Client: The target is acyl-coenzyme A thioesterase THEM4: MENPFGFQVKPEIKNGGEFVYIECTPAEHLQGWANILHGGILSTLLDEAITYVGISTFNQPAVTAQLEVRFRNPAPTCVKLHVCAERIKVSKRLVEAKAAVTLGDGTLIATGTGKVMPVSESFAPKSP

The starting binder is: EYYTIRIDFYEEARKLGGDREGWRRRARELYEEELRRDPGNPEAAMAAAALLLALRYKYFLGRI

In silico complex, binder last:
């Protein structure tokens, strides 16, 4: 089976990357402590959504240059999370986007802002 | 606002490149830096270090 972390991420991408939406129900084993979702996992979800904004905007592979995450509330494991990202700024080599993770009832879990750049040999790490 | 973490992955990747031990050392340093900034919140320090390594995995090692 393909995803051992419980991430079955297929984004909905709209208006050429202006908006990205992801739903995810993180499995229990992704908890940090006491059935609370690990902050690193939340950060990864925000990064994924922001990265898709960049990939869709550039229409090519892209890499995270900077990411800031603000945690507002703890999230339980095994609950559906909604991740929404919005494109803020587009330039030749940089896309800036923001994203948020919410629960089904609208509770704000975390927000992120990020800068995404097209892959280049001088910048992007090489794949193995 | 509960806490904030910030990763300048462009600069980390530029400095560290393929230096496997350097990445491990940098993650430990980042954990310690964040813990010093907010000693009552080791989860923030863990989240920062975890994000750094997750980004490295995604862009250096993340393959099928």
């Amino acid at each position: 089976m393909e995803n051992p972390f419980g991430f079955q991420v297929k984004p909905e991408i709209k208006n050429g990357g202006e908006f990205v939406y992801i739903e995810c129900t993180p499995a229990e084993h992704l908890q940090g402590w006491a059935n609370i979702l690990h902050g690193g996992i939340l950060s990864t979800l925000l990064d994924e959504a922001i990265t898709y904004v960049g990939i869709s905007t550039f229409n090519q592979p892209a890499v995270t240059a900077q990411l800031e995450v603000r945690f507002r509330n703890p999230a339980p494991t095994c609950v559906k999370l909604h991740v929404c990202a919005e494109r803020i700024k587009v330039s030749k080599r940089l896309v800036e986007a923001k994203a948020a993770v919410t629960l089904g009832d609208g509770t704000l879990i975390a927000t992120g802002t990020g800068k995404v750049m097209p892959v280049s040999e001088s910048f992007a790490p090489k794949s193995p | 606002e509960y806490y904030t973490i910030r990763i300048d992955f462009y600069e980390e990747a530029r400095k560290l490149g393929g230096d496997r031990e350097g990445w491990r050392r940098r993650a430990r340093e980042l954990y310690e830096e964040e813990l010093r900034r907010d000693p009552g919140n080791p989860e923030a320090a863990m989240a920062a270090a975890a994000l750094l390594l997750a980004l490295r995995y995604k862009y250096f090692l993340g393959r099928i």

How does it sit?

Consultant: All structures and binding effects here are computed, not measured. The binder's first strand runs along a target strand, with backbone hydrogen bonds from binder Tyr2 through Tyr10 reaching target Phe71, Val69, Leu67 and Ala65. The binder's third helix supplies another patch: Leu51 rests on target Ser43 and Leu67, Lys58 forms salt bridges with target Asp47 and Glu48, and Tyr59 meets target Val63 and Thr64. Each mutant is compared with the parent, the best binder so far.

Client: Binder Ile7 makes a backbone hydrogen bond with target Leu67, and binder Ala50 grazes target His38 and Gly40. Is binding lost with I7F and A50L?

Consultant: Yes, predicted binding declines sharply, and the mutant has no reliable placement. Both side chains grow, so crowding is plausible, but either could be responsible.

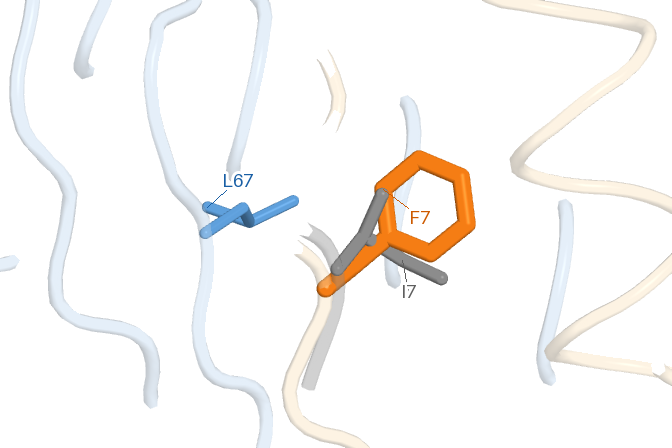
I7F beside target Leu67, with the old side chain gray, the new one orange and target residues blue. Each close-up shows one of several predicted models, with close polar atoms joined by dashes; the text follows the consensus of the predictions, so the two can differ.

Client: Binder Phe60 rests on target Pro125, while binder Arg63 brushes target Pro128. Would a mutant with F60Y and R63L be preferred over the parent?

Consultant: No, the parent is predicted to bind far better. The mutant's position is uncertain, leaving no way to separate the added hydroxyl from the lost charge.

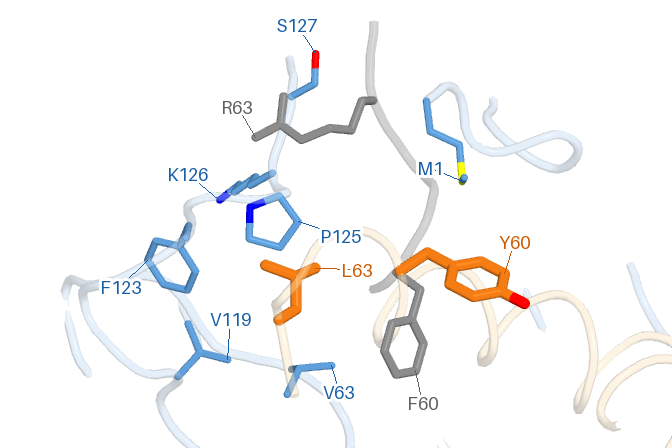
F60Y and R63L with target residues including Phe123, Pro125 and Ser127.

Client: Binder Ile5 pairs its backbone with target Val69 and packs against that residue and Phe71. I5M would impair recognition of the target. True?

Consultant: True, it is expected to suffer badly, with no dependable binding arrangement. Branched isoleucine favors strands and probably fits this hydrophobic patch better than flexible methionine.

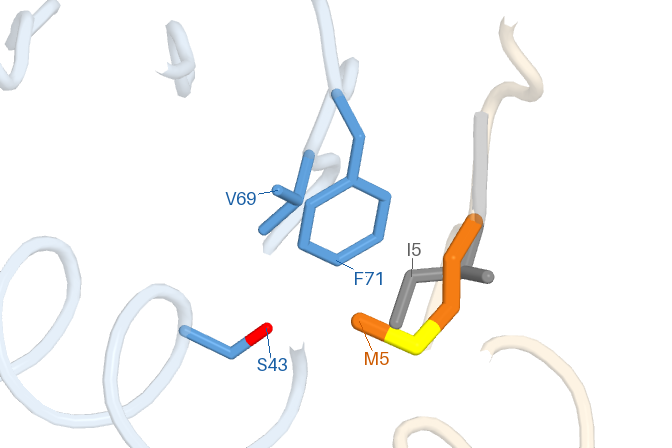
I5M with target Ser43, Val69 and Phe71.

Client: Binder Tyr59 lies against target Val63 and Thr64, hydrogen bonding to the threonine's side chain and backbone. Does Y59N cost binding?

Consultant: Yes, modelled binding declines. Asn59 keeps only the Val63 contact, and binder Lys58 loses its salt bridge to target Glu48. Asparagine seems too short to reach Thr64.

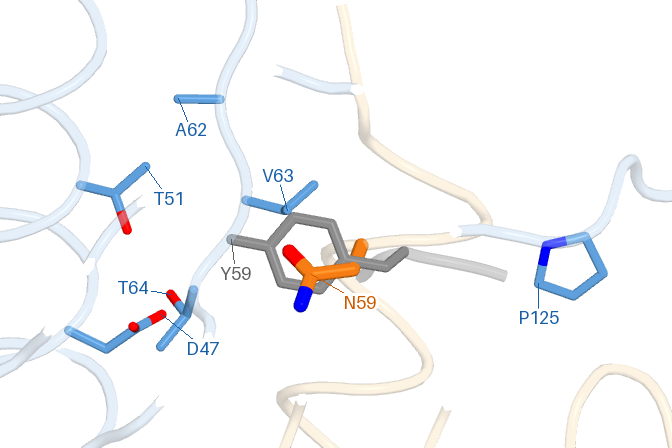
Y59N with target residues including Val63 and Thr64.

Client: Binder Glu1 touches target Arg70 and Arg72, forming a salt bridge with Arg70. Binder Tyr3 packs and pairs backbones with target Phe71. Would E1Y with Y3L be preferred?

Consultant: No, the prediction strongly favors the parent. Tyr1 only skims target Phe71 and Arg72, and Leu3 keeps the backbone bond without the packing. Lost charge pairing, added bulk at the tip or the missing ring at position 3 could each contribute.

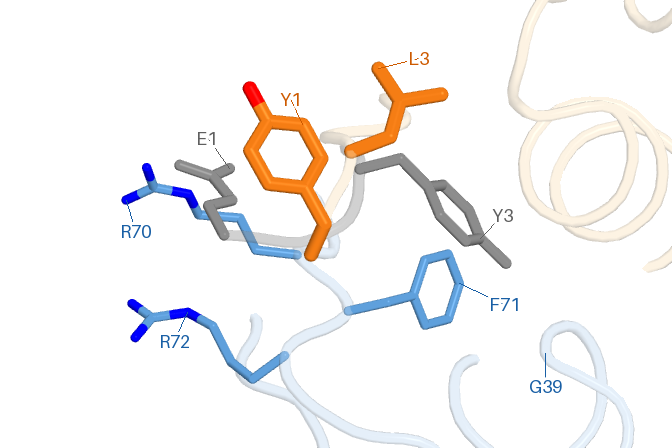
E1Y and Y3L with target Gly39, Arg70, Phe71 and Arg72.

Client: Binder Glu43, in the third helix, has only slight contact with target Trp33. E43G would impair recognition. True?

Consultant: True, and the predicted loss is large. Gly43 has no lasting target contact, the binder shifts, and its Tyr59 lets go of target Thr64. Glycine may loosen the helix that positions the tyrosine.

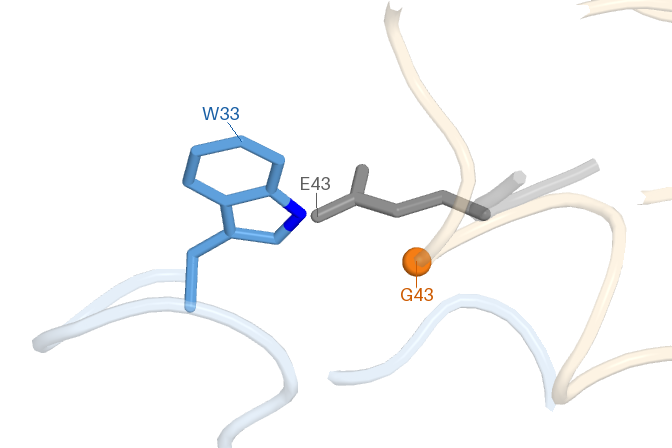
E43G beside target Trp33.

Client: Binder Tyr10 bonds to the backbone of target Ala65 and packs against Ala65, Met117 and Phe123. Binder Leu51 contacts target Ser43 and Leu67. Is binding lost with Y10H and L51G?

Consultant: Yes, computed binding falls steeply, with no clear docking position. Glycine removes a hydrophobic contact and may weaken the helix, while histidine is more polar than tyrosine. Their effects can't be separated.

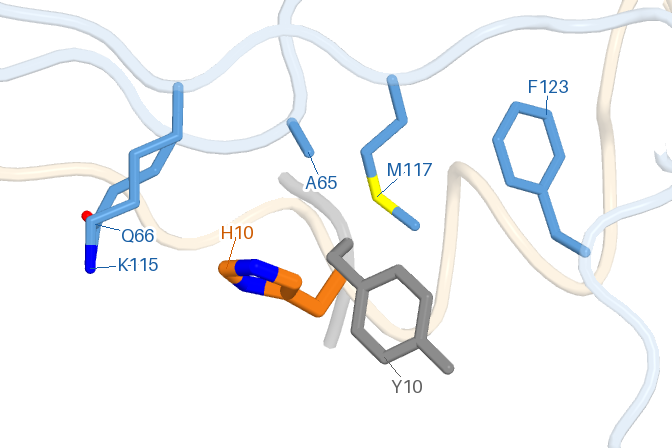
Y10H with target residues including Ala65, Met117 and Phe123.

Client: Binder Arg6 lies against target Glu68 and forms a salt bridge with it. Would R6E be preferred over the parent?

Consultant: No, neither is predicted to bind better, so the parent stays. Glu6 sits near the like charge of Glu68, but hydrogen bonds to target Gln66, which binder Asp8 releases. Binder Phe9 also gains contact with target Val63. These exchanges may offset the repulsion, and the salt bridge appears dispensable.

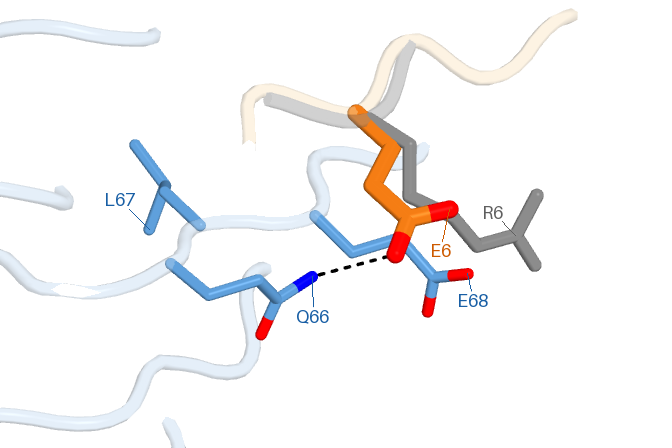
R6E with target Gln66, Leu67 and Glu68.

Client: Binder Ala47 sits against target Gly39, and binder Leu55 lightly touches target Asp47 and Thr64. A47I with L55F would impair recognition. True?

Consultant: True, severely so in the prediction, which yields no trustworthy placement. An alanine facing a glycine suggests little spare room, although either larger side chain might push the helix away.

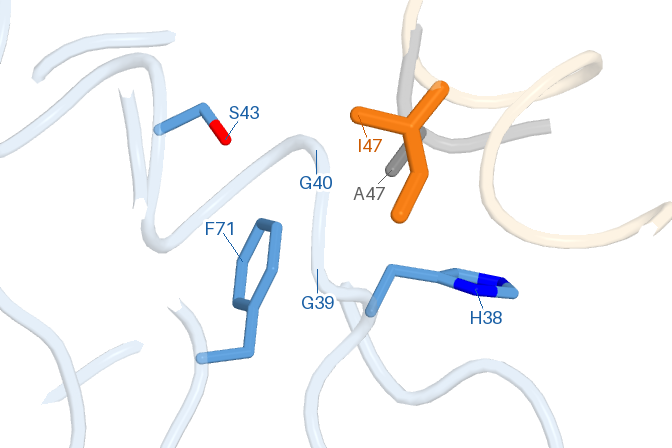
A47I with target residues including His38, Gly39 and Gly40.

Client: Back to binder Tyr10, with its backbone bond to target Ala65 and its ring against Ala65, Met117 and Phe123. Is binding lost with Y10L?

Consultant: No, predicted binding improves, and this mutant becomes the parent. Leu10 keeps the backbone bond and packs against target Ala65 and Ser122, while binder Phe9 gains contact with target Val63. A smaller, nonpolar side chain that favors helices may settle more easily where the binder's strand gives way to its first helix.

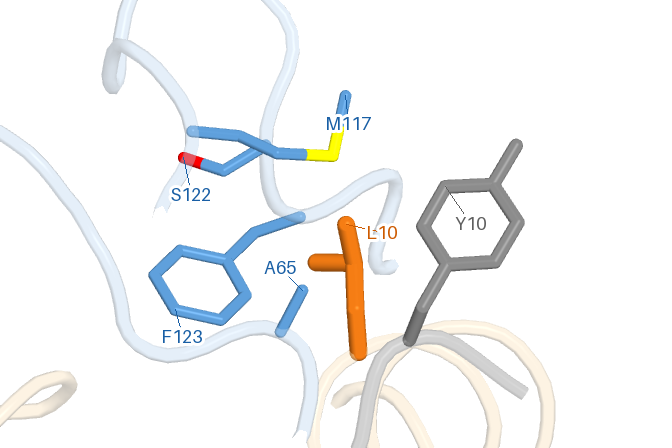
Y10L with target Ala65, Met117, Ser122 and Phe123.

Client: Binder Leu55 makes just glancing contact with target Asp47 and Thr64. Would L55Q be preferred over this parent?

Consultant: No, the parent is expected to bind much better, and the mutant's placement is unresolved. Such light contacts hardly explain that. Leucine may support the binder's own hydrophobic packing in a way polar glutamine cannot.

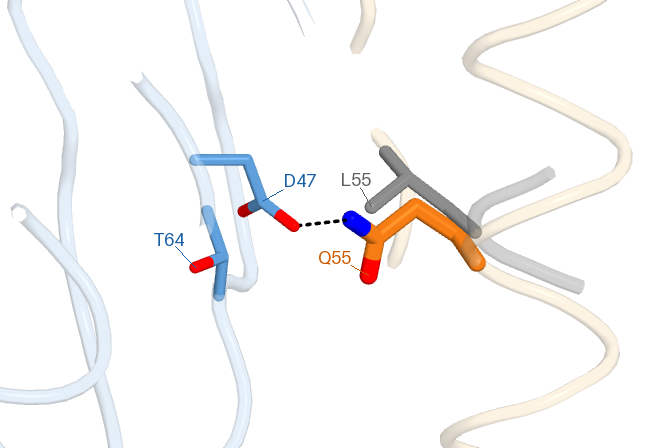
L55Q with target Asp47 and Thr64.

Client: Binder Phe9 packs against target Val63 and Phe123 and pairs backbones with Ala65. Binder Glu43 now has no persistent target contact. F9Y with E43K would impair recognition. True?

Consultant: True, the modelled loss is large. Tyr9 keeps the backbone bond but packs against target Thr64 and Ala65, and Lys43 finds no steady partner. The binder shifts, its Ala47 and Leu51 leaving target Gly39 and Ser43, and new contacts elsewhere don't compensate. Either the hydroxyl or the charge reversal could be the cause.

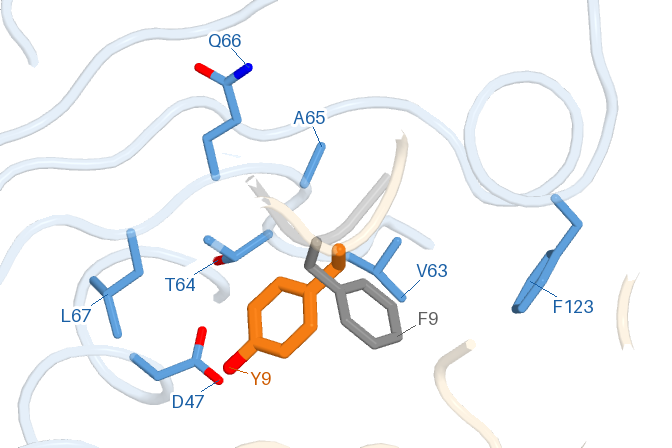
F9Y with target residues including Val63, Thr64, Ala65 and Phe123.

Client: In this parent, binder Arg6 simply rests against target Glu68. Does R6W cost binding?

Consultant: Yes, binding is predicted to decline. Trp6 covers target Gln66 and Glu68, while binder Asp8 trades its hydrogen bond to Gln66 for packing. Since glutamate was tolerated here, this polar surface probably suits flexible, polar side chains better than a bulky ring.

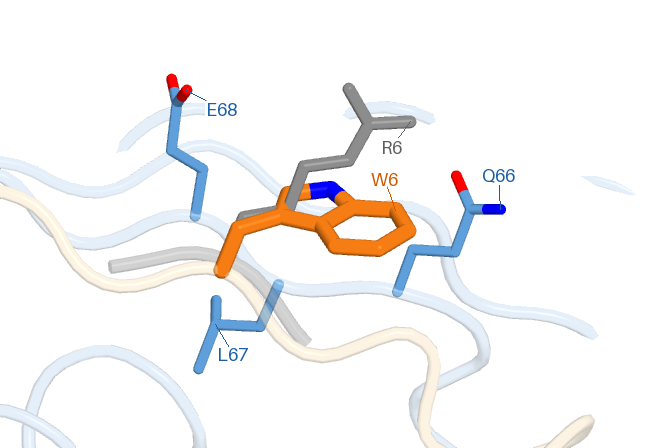
R6W with target Gln66, Leu67 and Glu68.

Client: Binder Asp8 hydrogen bonds to target Gln66. Would D8E be preferred?

Consultant: No, the two are computed to bind about equally, and the parent stays. Glu8 packs against Gln66 without the hydrogen bond, apparently an even exchange that keeps the charge.

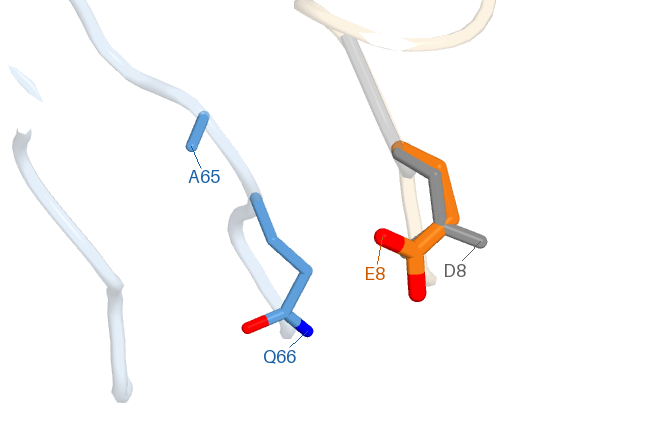
D8E with target Ala65 and Gln66.

Client: Binder Glu1 now rests on target Pro74. E1M would impair recognition. True?

Consultant: Not true; predicted recognition holds steady, and the parent is retained. Met1 brushes target Phe71 and Arg72, and binder Tyr57 picks up target Asn3. The binder's tip doesn't seem to need a negative charge.

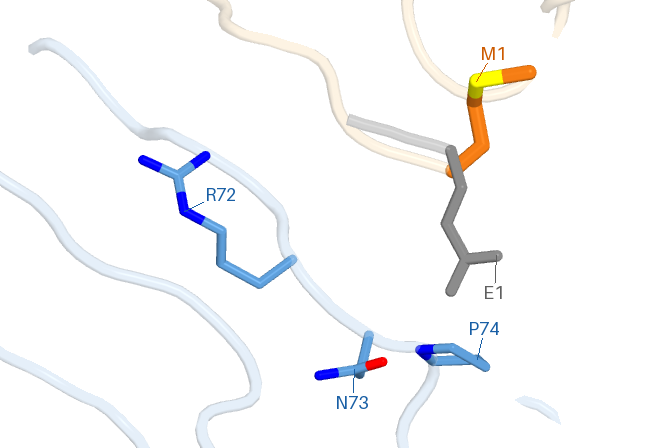
E1M with target Arg72, Asn73 and Pro74.

Client: Binder Ala50 contacts target Ile36. Binder Tyr59 packs against target Val63, Thr64 and Phe123 and hydrogen bonds to Thr64. Is binding lost with A50D and Y59H?

Consultant: Yes, it declines in the prediction. Asp50 touches and hydrogen bonds to target His38, while His59 keeps the Val63 and Thr64 interactions but loses Phe123. Partly burying a charge or shrinking the ring may outweigh the new bond; the pair doesn't reveal which.

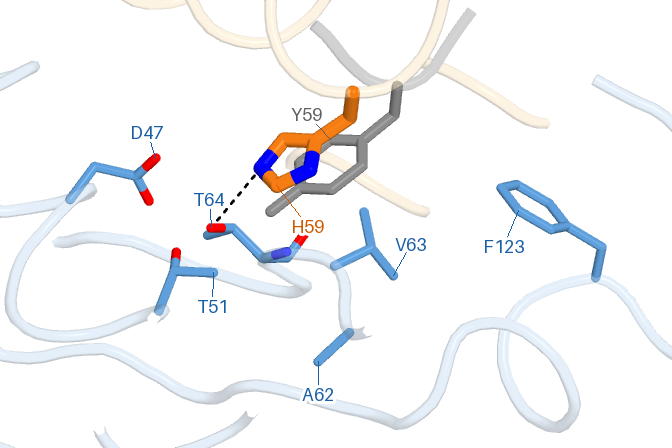
Y59H with target residues including Val63, Thr64 and Phe123.

Client: Binder Asp8 hydrogen bonds to target Gln66, and binder Ala48 has no regular target contact. Would D8E with A48L be preferred?

Consultant: Yes, it is predicted to bind better and becomes the parent. Glu8 both packs against and hydrogen bonds to Gln66. Leu48 makes no steady target contact, yet binder Leu55 gains target Asp47, and binder Tyr57 gains target Glu2 and Asn3. D8E alone was neutral, which points to A48L, by itself or in combination. It may help seat the third helix through packing within the binder.

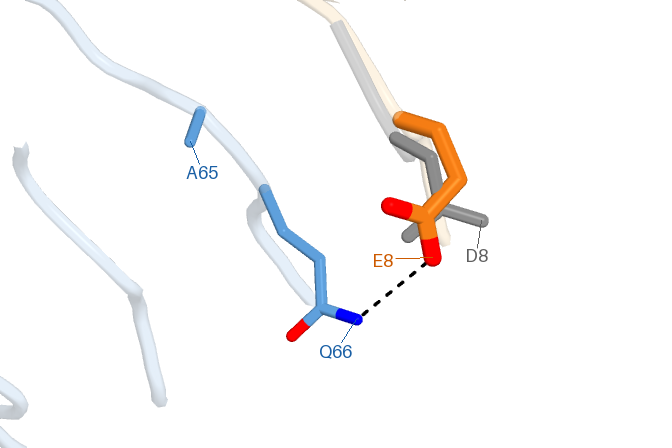
D8E beside target Ala65 and Gln66.

Client: Binder Tyr2 lies against target Arg72. Y2E would impair recognition. True?

Consultant: True, modelled recognition deteriorates greatly, and no convincing arrangement emerges. Glutamate might look like a natural partner for arginine, but the ring's broad surface probably matters more here.

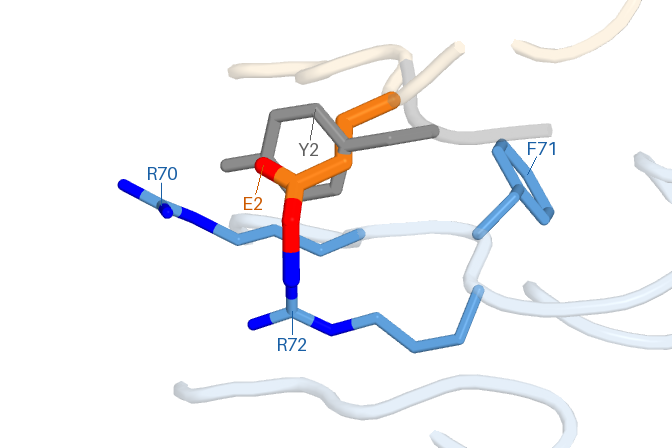
Y2E with target Arg70, Phe71 and Arg72.

Client: Binder Glu1 in this parent only skims target Phe71 and Arg72. Is binding lost with E1W?

Consultant: Yes, expected binding drops sharply, with the mutant's position left in doubt. Methionine was tolerated, whereas the mutant containing Tyr1 also fared badly. Large rings may be unwelcome at this tip, though the contacts don't show why.

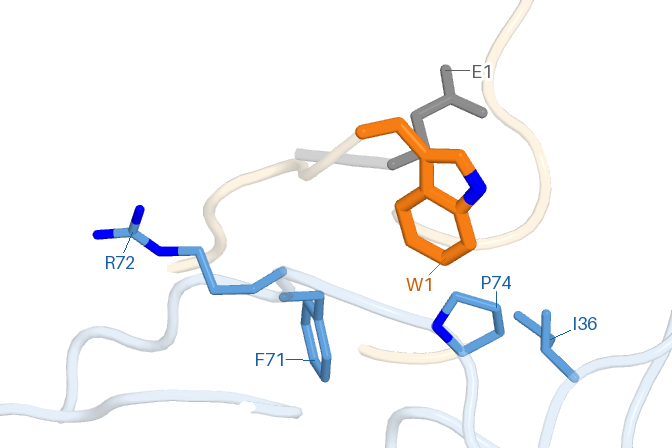
E1W with target Ile36, Phe71, Arg72 and Pro74.

Client: Which design is best overall?

Consultant: The one carrying Y10L, D8E and A48L, which has a confidently modelled interface and is predicted to bind far better than the start: EYYTIRIEFLEEARKLGGDREGWRRRARELYEEELRRDPGNPEAAMALAALLLALRYKYFLGRI

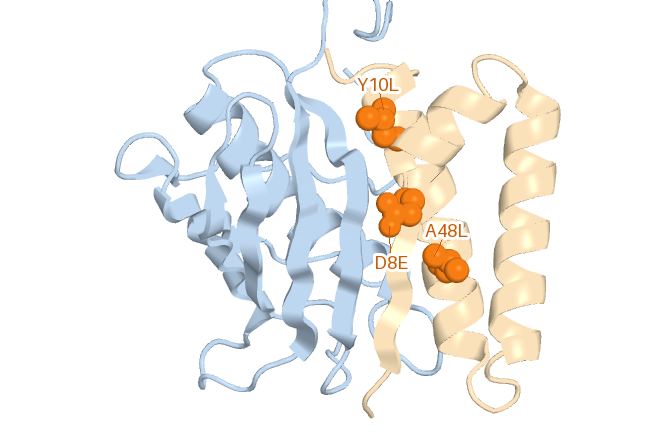
The final complex, with the target pale blue, the binder pale orange and side chains that differ from the start as orange spheres.

Client: What does this target want from a binder?

Consultant: The predictions favor a strand paired with the backbone of target Ala65, Leu67, Val69 and Phe71. Along it, they favor an aromatic at binder position 2 against target Arg72, branched isoleucine at 5, a flexible polar residue at 6, and aspartate or glutamate at 8 facing target Gln66. Just beyond, leucine beats tyrosine at 10, joining binder Phe9 near target Val63 and Ala65.

On the third helix, they favor tyrosine at 59 to reach target Thr64, leucine at 55, and probably leucine at 48 for indirect support. The best design also keeps binder Ala47 against target Gly39, binder Leu51 against target Ser43 and Leu67, binder Tyr57 on the target's N-terminal loop, binder Lys58 paired with target Asp47 and Glu48, and binder Phe60 on target Pro125, though none is isolated by a single mutation.

The predictions argue against tryptophan at binder positions 1 and 6, glutamate at 2, methionine at 5, glycine at 43, glutamine at 55 and asparagine at 59. Extra bulk at 7, 47 or 50 is suspect, but only on evidence from paired mutations. Even a residue with little target contact can be costly to change.